Tuning a minibinder against 4'-phosphopantetheinyl transferase

A lone tryptophan sits in a loop of the site studied here, on 4'-phosphopantetheinyl transferase from Actinomycetes. A 65-residue minibinder was varied against this target, and each trial was compared with the reference, the best design up to that point. All structures and binding outcomes were computed, not measured.

Target sequence: MIGRIVPDGIAAAELFEDPPGLRPHPQEEPLVARAVEKRRREFAGARHCARQAMRTLGVDPAPVLRGEMGDPVWPRGVVGSLTHCDGYRGAVLGYSLQIRSLGIDAEPHDVLPDGVLPAVSLEPEREWLASAGDDLHWDRLLFCAKEATYKAWFPLTKRWLGFEDAHITFERDTTSDVVTGTFHSRLLVPGDTLDGQPLTGFDGRWLIADGLVLTAITVR

Starting binder: MSEELKKVIEEYLKEEKGEEYTPEEIEEMFKNKGIDLEKVFEQLGKNPEKMKEELKFFVDKHIYF

A model of the two together, with the target as the first chain:
Amino acid sequence: MIGRIVPDGIAAAELFEDPPGLRPHPQEEPLVARAVEKRRREFAGARHCARQAMRTLGVDPAPVLRGEMGDPVWPRGVVGSLTHCDGYRGAVLGYSLQIRSLGIDAEPHDVLPDGVLPAVSLEPEREWLASAGDDLHWDRLLFCAKEATYKAWFPLTKRWLGFEDAHITFERDTTSDVVTGTFHSRLLVPGDTLDGQPLTGFDGRWLIADGLVLTAITVR
Amino acid sequence: MSEELKKVIEEYLKEEKGEEYTPEEIEEMFKNKGIDLEKVFEQLGKNPEKMKEELKFFVDKHIYF
Repeated sequence: MIGRIVPDGIAAAELFEDPPGLRPHPQEEPLVARAVEKRRREFAGARHCARQAMRTLGVDPAPVLRGEMGDPVWPRGVVGSLTHCDGYRGAVLGYSLQIRSLGIDAEPHDVLPDGVLPAVSLEPEREWLASAGDDLHWDRLLFCAKEATYKAWFPLTKRWLGFEDAHITFERDTTSDVVTGTFHSRLLVPGDTLDGQPLTGFDGRWLIADGLVLTAITVR
Repeated sequence: MSEELKKVIEEYLKEEKGEEYTPEEIEEMFKNKGIDLEKVFEQLGKNPEKMKEELKFFVDKHIYF
């Protein structure tokens, strides 16, 4: 699924269920030693996908530790993103010489709980959602796109990006035999980066299939 | 952090995550992100179940990778 919304040259791996006996890497174990089993499975599943994507890139499989903000730490020369939800684990990886950043998110294709939409959306976004048809859960897709935006943003800036700091707009690809399209994230805050190439926004793709919403941003 | 909010965070963690982070570490990580969890809790009418739903959306996606 996720491989349909990332460009060629990005390695992708995903799970729709956890294989029996899946465990964290030995060097990852201390990060989740005191976690409940549900959390250990999601942690292990996503990092299993990351190591599969490393193999696809020709990178020796390595532990995926975390930085001070909980962000995943990749091998030298690699950028990537992880996601998990009920029924899904995923990872995408690329070479840092070709790809500045990646951001992915997976969500159930269902309405957001009451109270969540106002916390994660701008007034213009809510106005657009009110005018959109009800054939898709656009509120969930908006949240999914905001999460991918943050995940693409954070590695380049090491700064917080609030839900109010990006304005998402959507387009549907009506020529496709699958439910898919594009989105744009317009940044409403300064986009200065550690690599010296400022950000003004991101372009992403989305896919809805098998009860899931997926979003992906690739920053070149 | 109020004792009421701390209890709600502890219940969420016990059910969903375990002890990777303490409630205080979670509050600090959100504070560093410009989010005041106490104010969010008050805006939800100090409703524990609504706050747990909010924590599931923000904590899971922004803290637990």

When E20D and K61T went into the binder, predicted affinity fell. Glu20 had formed salt bridges with target Arg39 and Arg66, and Lys61, on helix 4, with target Asp105 and Glu107. Shorter side chains may have missed these partners, but the variant could not be placed reliably.

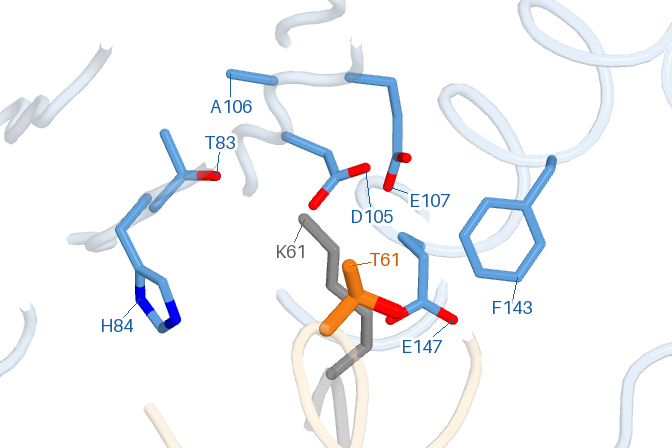
K61T, with the old side chain gray and the new one orange, near target Asp105 and Glu107 in blue. Only one of the repeated predictions is pictured each time, with dashes for its possible hydrogen bonds; a bond that most other predictions lack is treated as absent in the text.

Benchmarked against the reference, the E16D and Y64K variant ranked lower for predicted binding. Glu16 had paired with target Lys38, and Tyr64 had rested against target Arg39. A lysine near that arginine might be repelled, though the variant's position was too uncertain to tell.

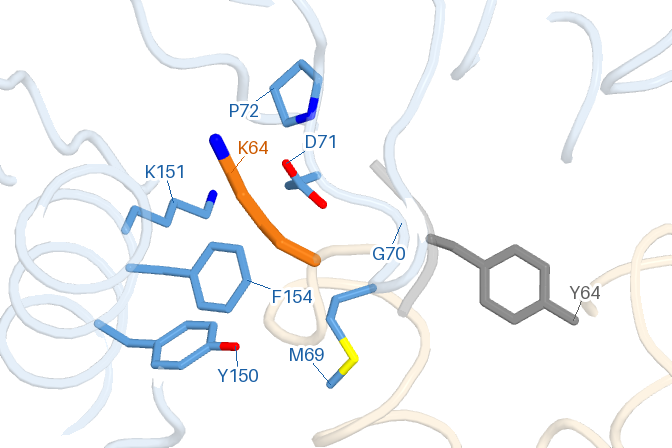
Y64K, overlaid on the earlier pose, near target Met69, Asp71 and Tyr150.

By the model's reckoning, the K17R and E53D variant was a weaker binder. On helix 1, Arg17 lost the lysine's salt bridge to target Glu42 while staying near the like charge of target Arg39. Glu53 had only grazed target Pro113, and Asp53 made no lasting contact.

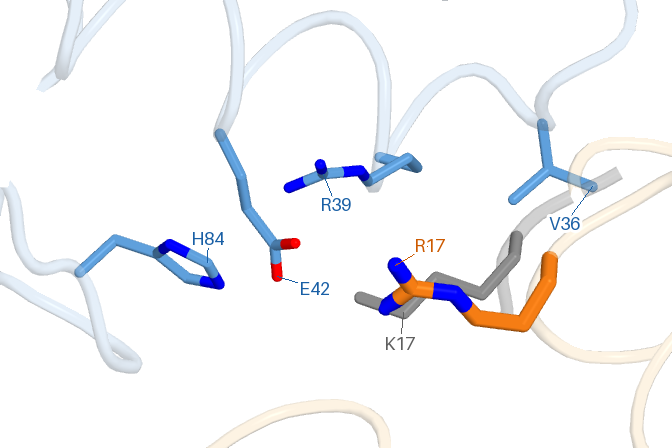
K17R beside target Val36, Arg39 and Glu42.

K17R alone behaved as a compromised binder in the model. This time the bridge to target Glu42 survived, but a backbone hydrogen bond to target Val36 disappeared. Both trials suggested that the bulkier arginine fitted poorly beside target Arg39.

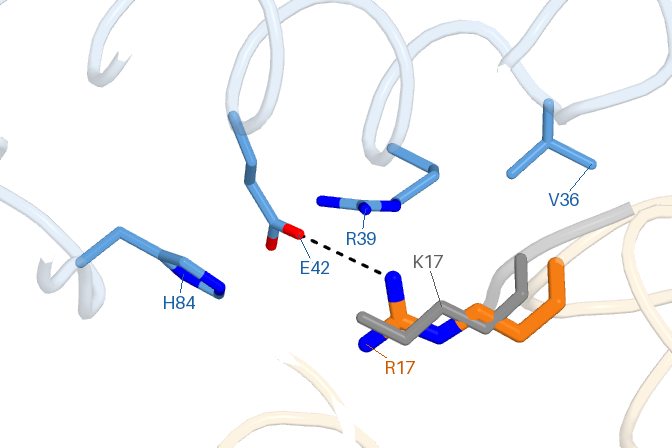
K17R alone, with target Val36, Arg39 and Glu42.

With I63L and F65I in the binder's tail, predicted binding went down. Position 63 hardly met the target in either form. Phe65 had lain against target Gly70, Asp71, Pro72 and Lys151, with its backbone bonded to Arg39 and Arg47. Ile65 touched only target Asp71 and Tyr150, so the tail may have been less well seated.

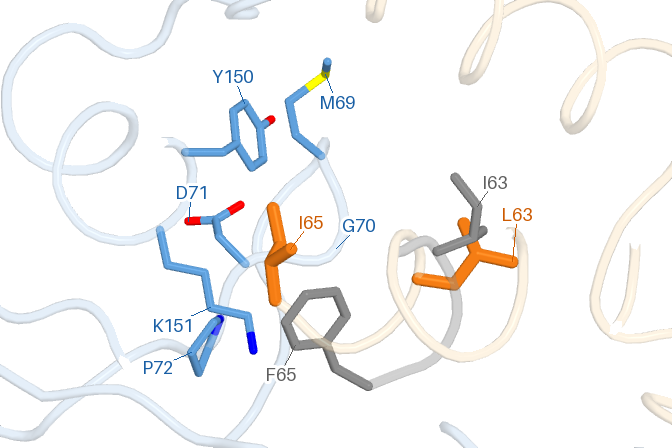
F65I and I63L, with the old binder overlaid on the new pose, near target Asp71 and Tyr150.

For predicted binding, K33R together with K61V was beneficial. Lys33, on helix 2, had touched target Met69 and Trp160 and hydrogen-bonded to Tyr150. Arg33 formed a salt bridge with target Glu147, lay against Tyr150, Trp160 and Phe163, and bonded to the backbone of Leu161 and Phe163. Val61 gave up the lysine's salt bridges and hydrogen bonds, so the arginine plausibly outweighed a loss there. Both changes entered the reference.

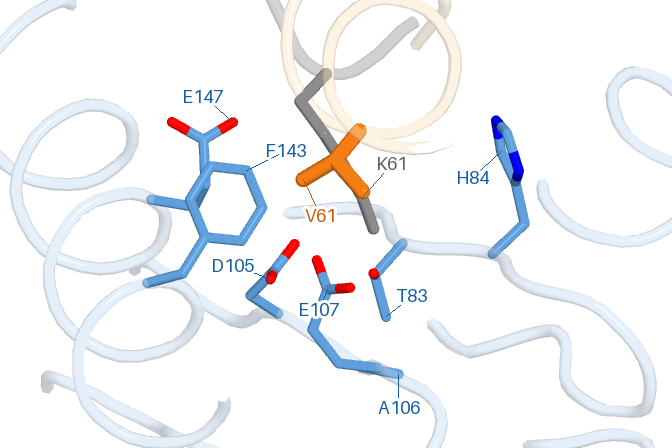
K61V among target Asp105, Glu107, Phe143 and Glu147.

When E54F went into helix 4, predicted affinity rose. Glu54 had touched target Gly115 and hydrogen-bonded to the backbone of Val116. Phe54 covered target Gly115, Val116 and Ala119, a nonpolar stretch that probably suited a ring better than a charge. The change was carried forward.

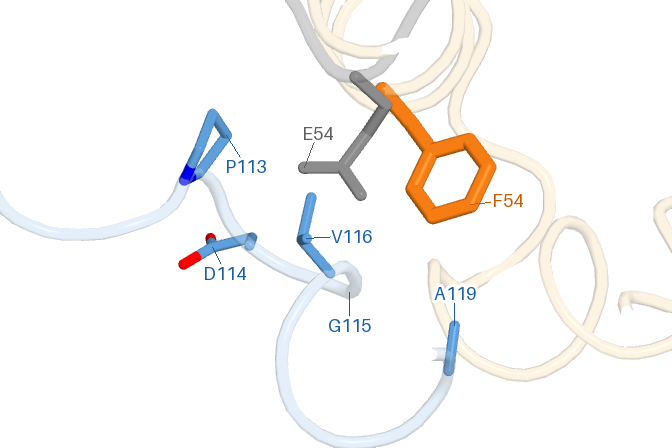
E54F against target Gly115, Val116 and Ala119.

Set against this reference, the E16W and D60L variant ranked far lower for predicted binding. Before and after, binder position 16 only brushed target Val36, and position 60 only skirted target Glu42 and His84. These faint contacts did not explain so large a drop.

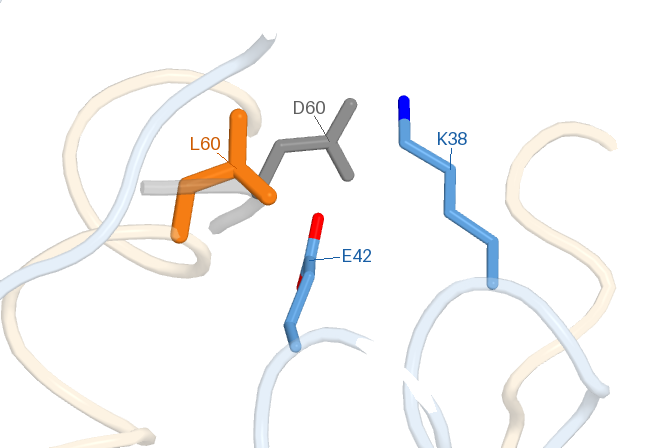
D60L near target Lys38 and Glu42.

The model judged N32V about as good a binder as the reference. Asparagine and valine both leaned on target Trp160 from helix 2, suggesting that this contact did not need a polar group. The reference kept Asn32.

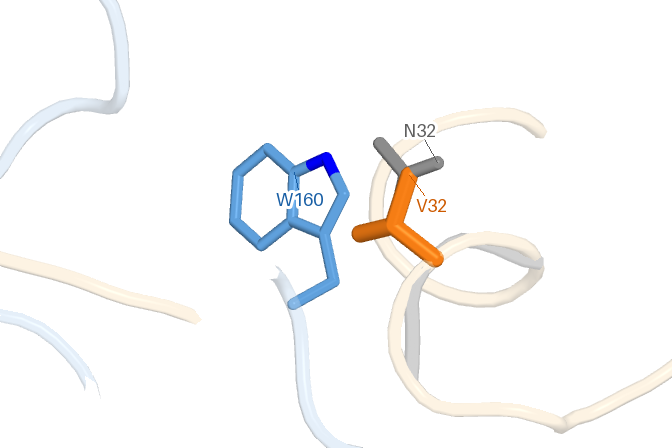
N32V beside target Trp160.

The E16Y and L44H variant behaved in the model much like the reference and was not kept. Tyr16 found no steady partner, and His44, on helix 3, loosened the leucine's contact with target Asp114. Both positions seemed peripheral.

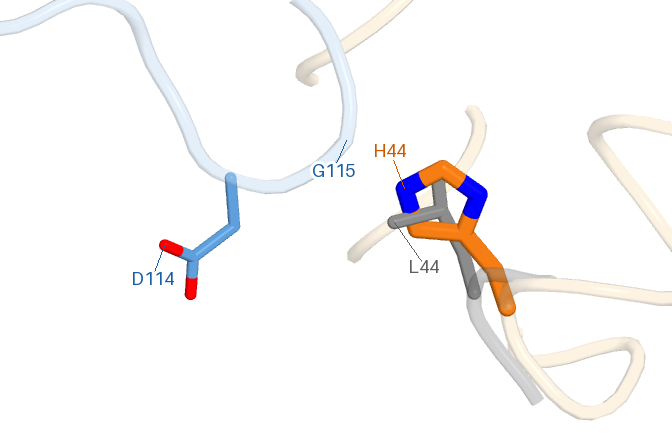
L44H near target Asp114 and Gly115.

With R33K in the binder, predicted binding went down sharply. Lys33 lay against target Tyr150 and Trp160 but lost the Glu147 salt bridge and the bonds to the Leu161 and Phe163 backbone. This single change showed that positive charge was not enough. Arginine's broad, flat guanidinium group can donate several hydrogen bonds while lying against aromatic rings, which probably made the difference.

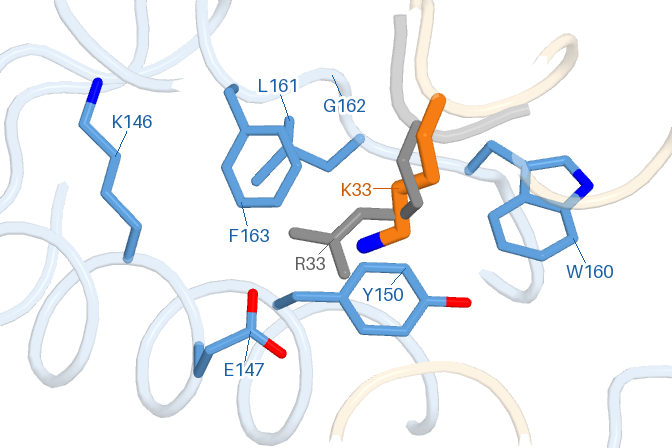
R33K among target Glu147, Tyr150, Leu161 and Phe163.

For predicted binding, E53P with D60I was inconsequential, and neither was kept. Pro53 lost a glancing contact with target Pro113, while Ile60, like the aspartate, stayed at the fringe near target Glu42. Apparently neither acid was essential in this reference.

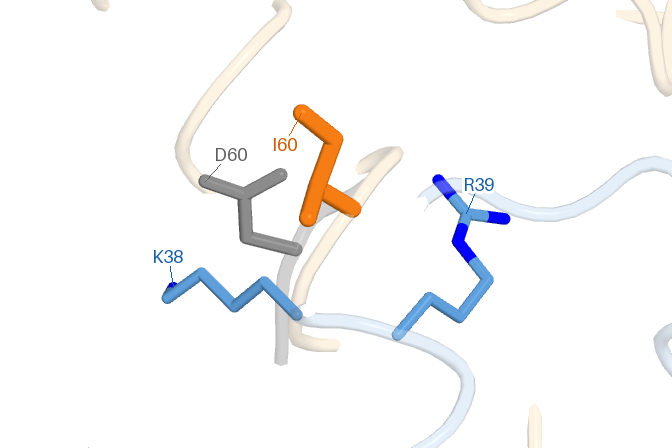
D60I near target Lys38 and Arg39.

When G34K and F58V were introduced, predicted affinity fell steeply. Phe58, on helix 4, had nestled among target Val116, Val120, Phe143 and Phe163, and Val58 held none of them. In its loop, Lys34 gained contact with target Trp160 and a salt bridge to Asp165, but the binder shifted and Arg33 lost target Glu147. Either change could have unseated it.

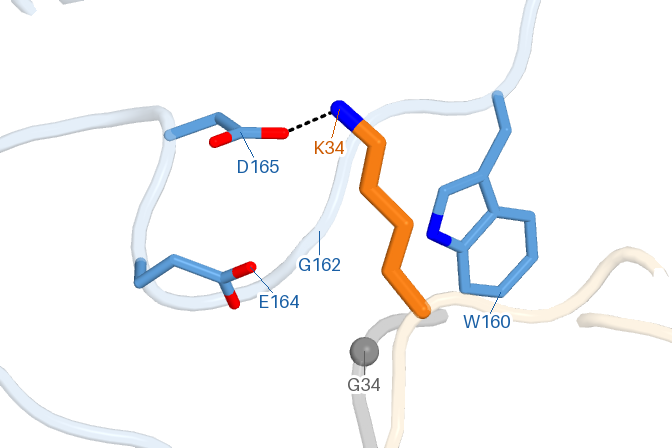
G34K near target Trp160 and Asp165.

Compared with the reference, H62Y ranked lower for predicted binding. His62, just past helix 4, had hydrogen-bonded to target Glu107 and pressed against Phe143. Tyr62 did neither and only skimmed target Glu147 and Phe163, perhaps because its larger ring could not fit the same space.

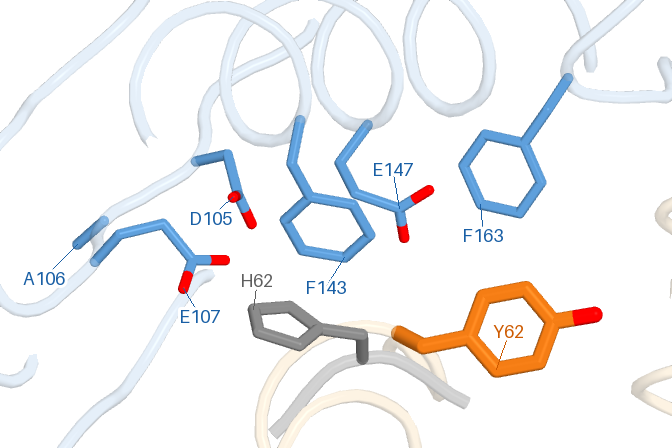
H62Y among target Glu107, Phe143, Glu147 and Phe163.

By the model's reckoning, the K17G and V61K variant was a stronger binder. Val61 had scarcely reached target His84, whereas Lys61 bridged to target Asp105 and Glu107 and bonded to the backbone of His84 and Ala106. Binder position 17 only brushed target Val36 either way. The restored charge pairing was the likelier cause, although it was not tested alone. Both changes joined the reference, in which binder His62 now met target Arg39.

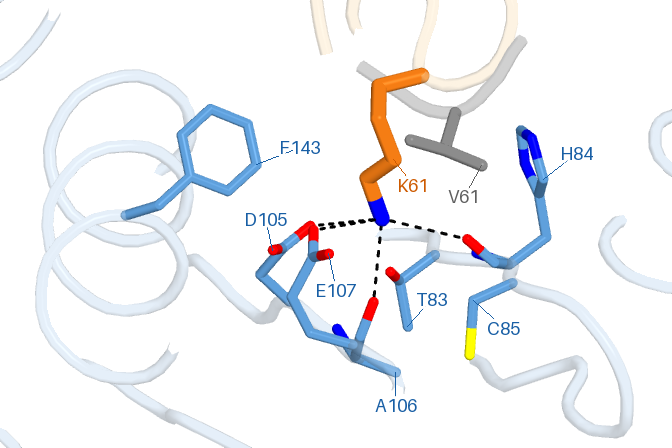
V61K among target His84, Asp105, Ala106 and Glu107.

The R33M and F54Y variant behaved as a poorer binder in the prediction. Met33 touched only target Trp160, giving up the arginine's polar network, and Tyr54 kept target Gly115 and Val116 but lost Ala119. Losing the arginine probably mattered, as it had before, though the tyrosine may have contributed.

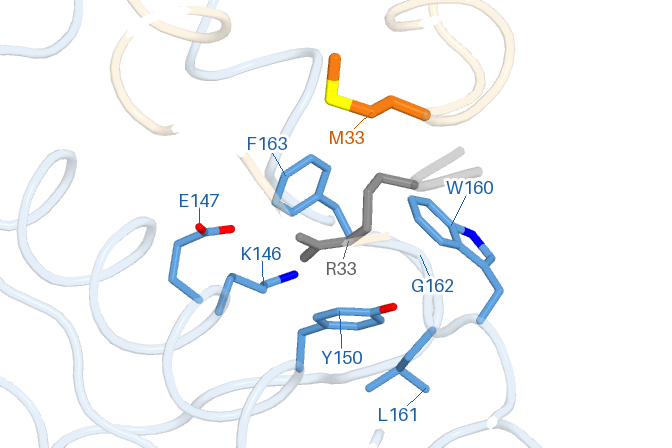
R33M near target Glu147, Tyr150 and Trp160.

With G18L in the loop after helix 1, predicted binding stayed put. Gly18 had grazed target Val36, and Leu18 settled against target Arg39, but binder Glu20 lost its salt bridge to that arginine. Gains and losses may have cancelled, and Gly18 remained.

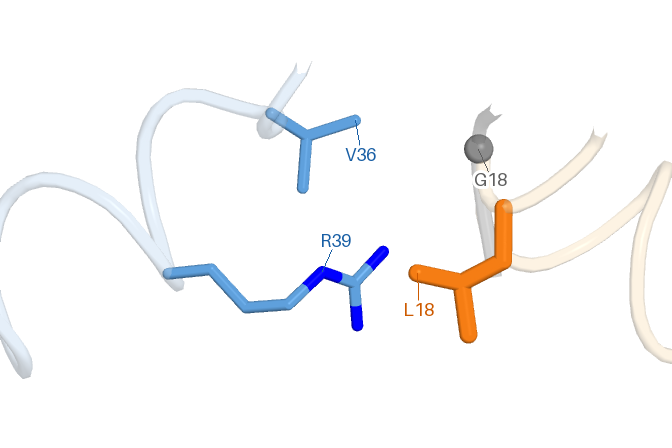
G18L beside target Val36 and Arg39.

For predicted binding, N32D with F58V was very harmful. Asp32 kept the contact with target Trp160 and added a hydrogen bond, whereas Val58 retained only a trace of contact with target Val116. F58V was never tried alone, but both variants carrying it fell far, suggesting that valine was too small for this hydrophobic patch.

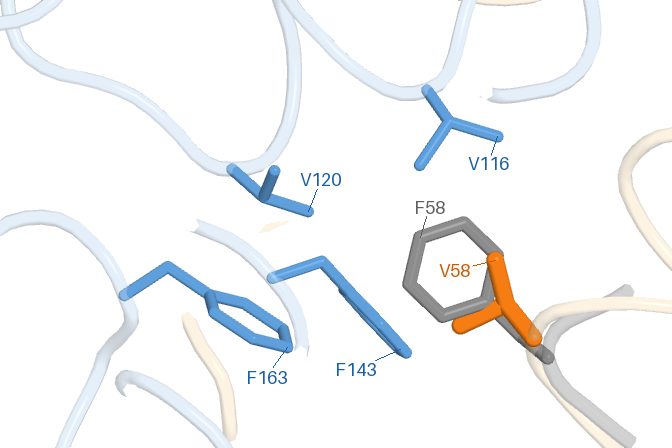
F58V among target Val116, Val120, Phe143 and Phe163.

The best design overall carried K17G, K33R and E54F, with Lys61 back as it began, and ranked far above the start for predicted binding.

Final binder: MSEELKKVIEEYLKEEGGEEYTPEEIEEMFKNRGIDLEKVFEQLGKNPEKMKEFLKFFVDKHIYF

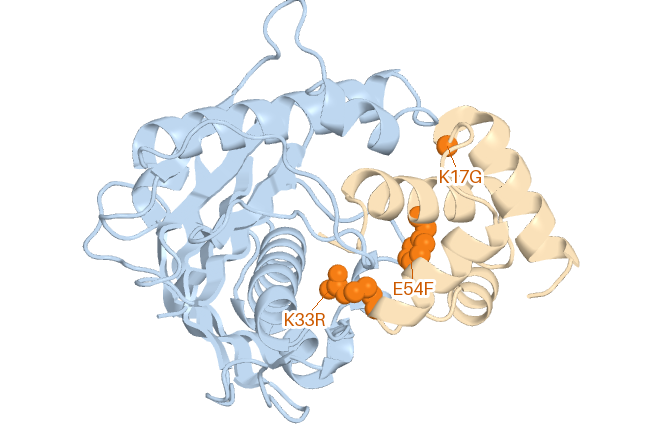
The final complex, with the target pale blue, the binder pale orange and side chains that differ from the start as orange spheres.

The predictions favored a binder that combined aromatic packing with well-placed positive charges. The clearest preferences were arginine at binder position 33, linking target Glu147 to the loop around Phe163, and phenylalanine at 54, over target Gly115, Val116 and Ala119. Beside it, binder Phe57 and Phe58 covered the hydrophobic surface around target Val116 and Phe143, although Phe57 was never varied. Paired changes also pointed to lysine at 61, facing target Asp105 and Glu107.

The predictions disfavored lysine at binder position 33, arginine at 17 and tyrosine at 62. Less directly, they argued against methionine at 33, a small side chain at 58 and removing the tail's aromatic rings. New hydrophobic side chains at binder positions 18 and 32 were tolerated but brought no predicted gain.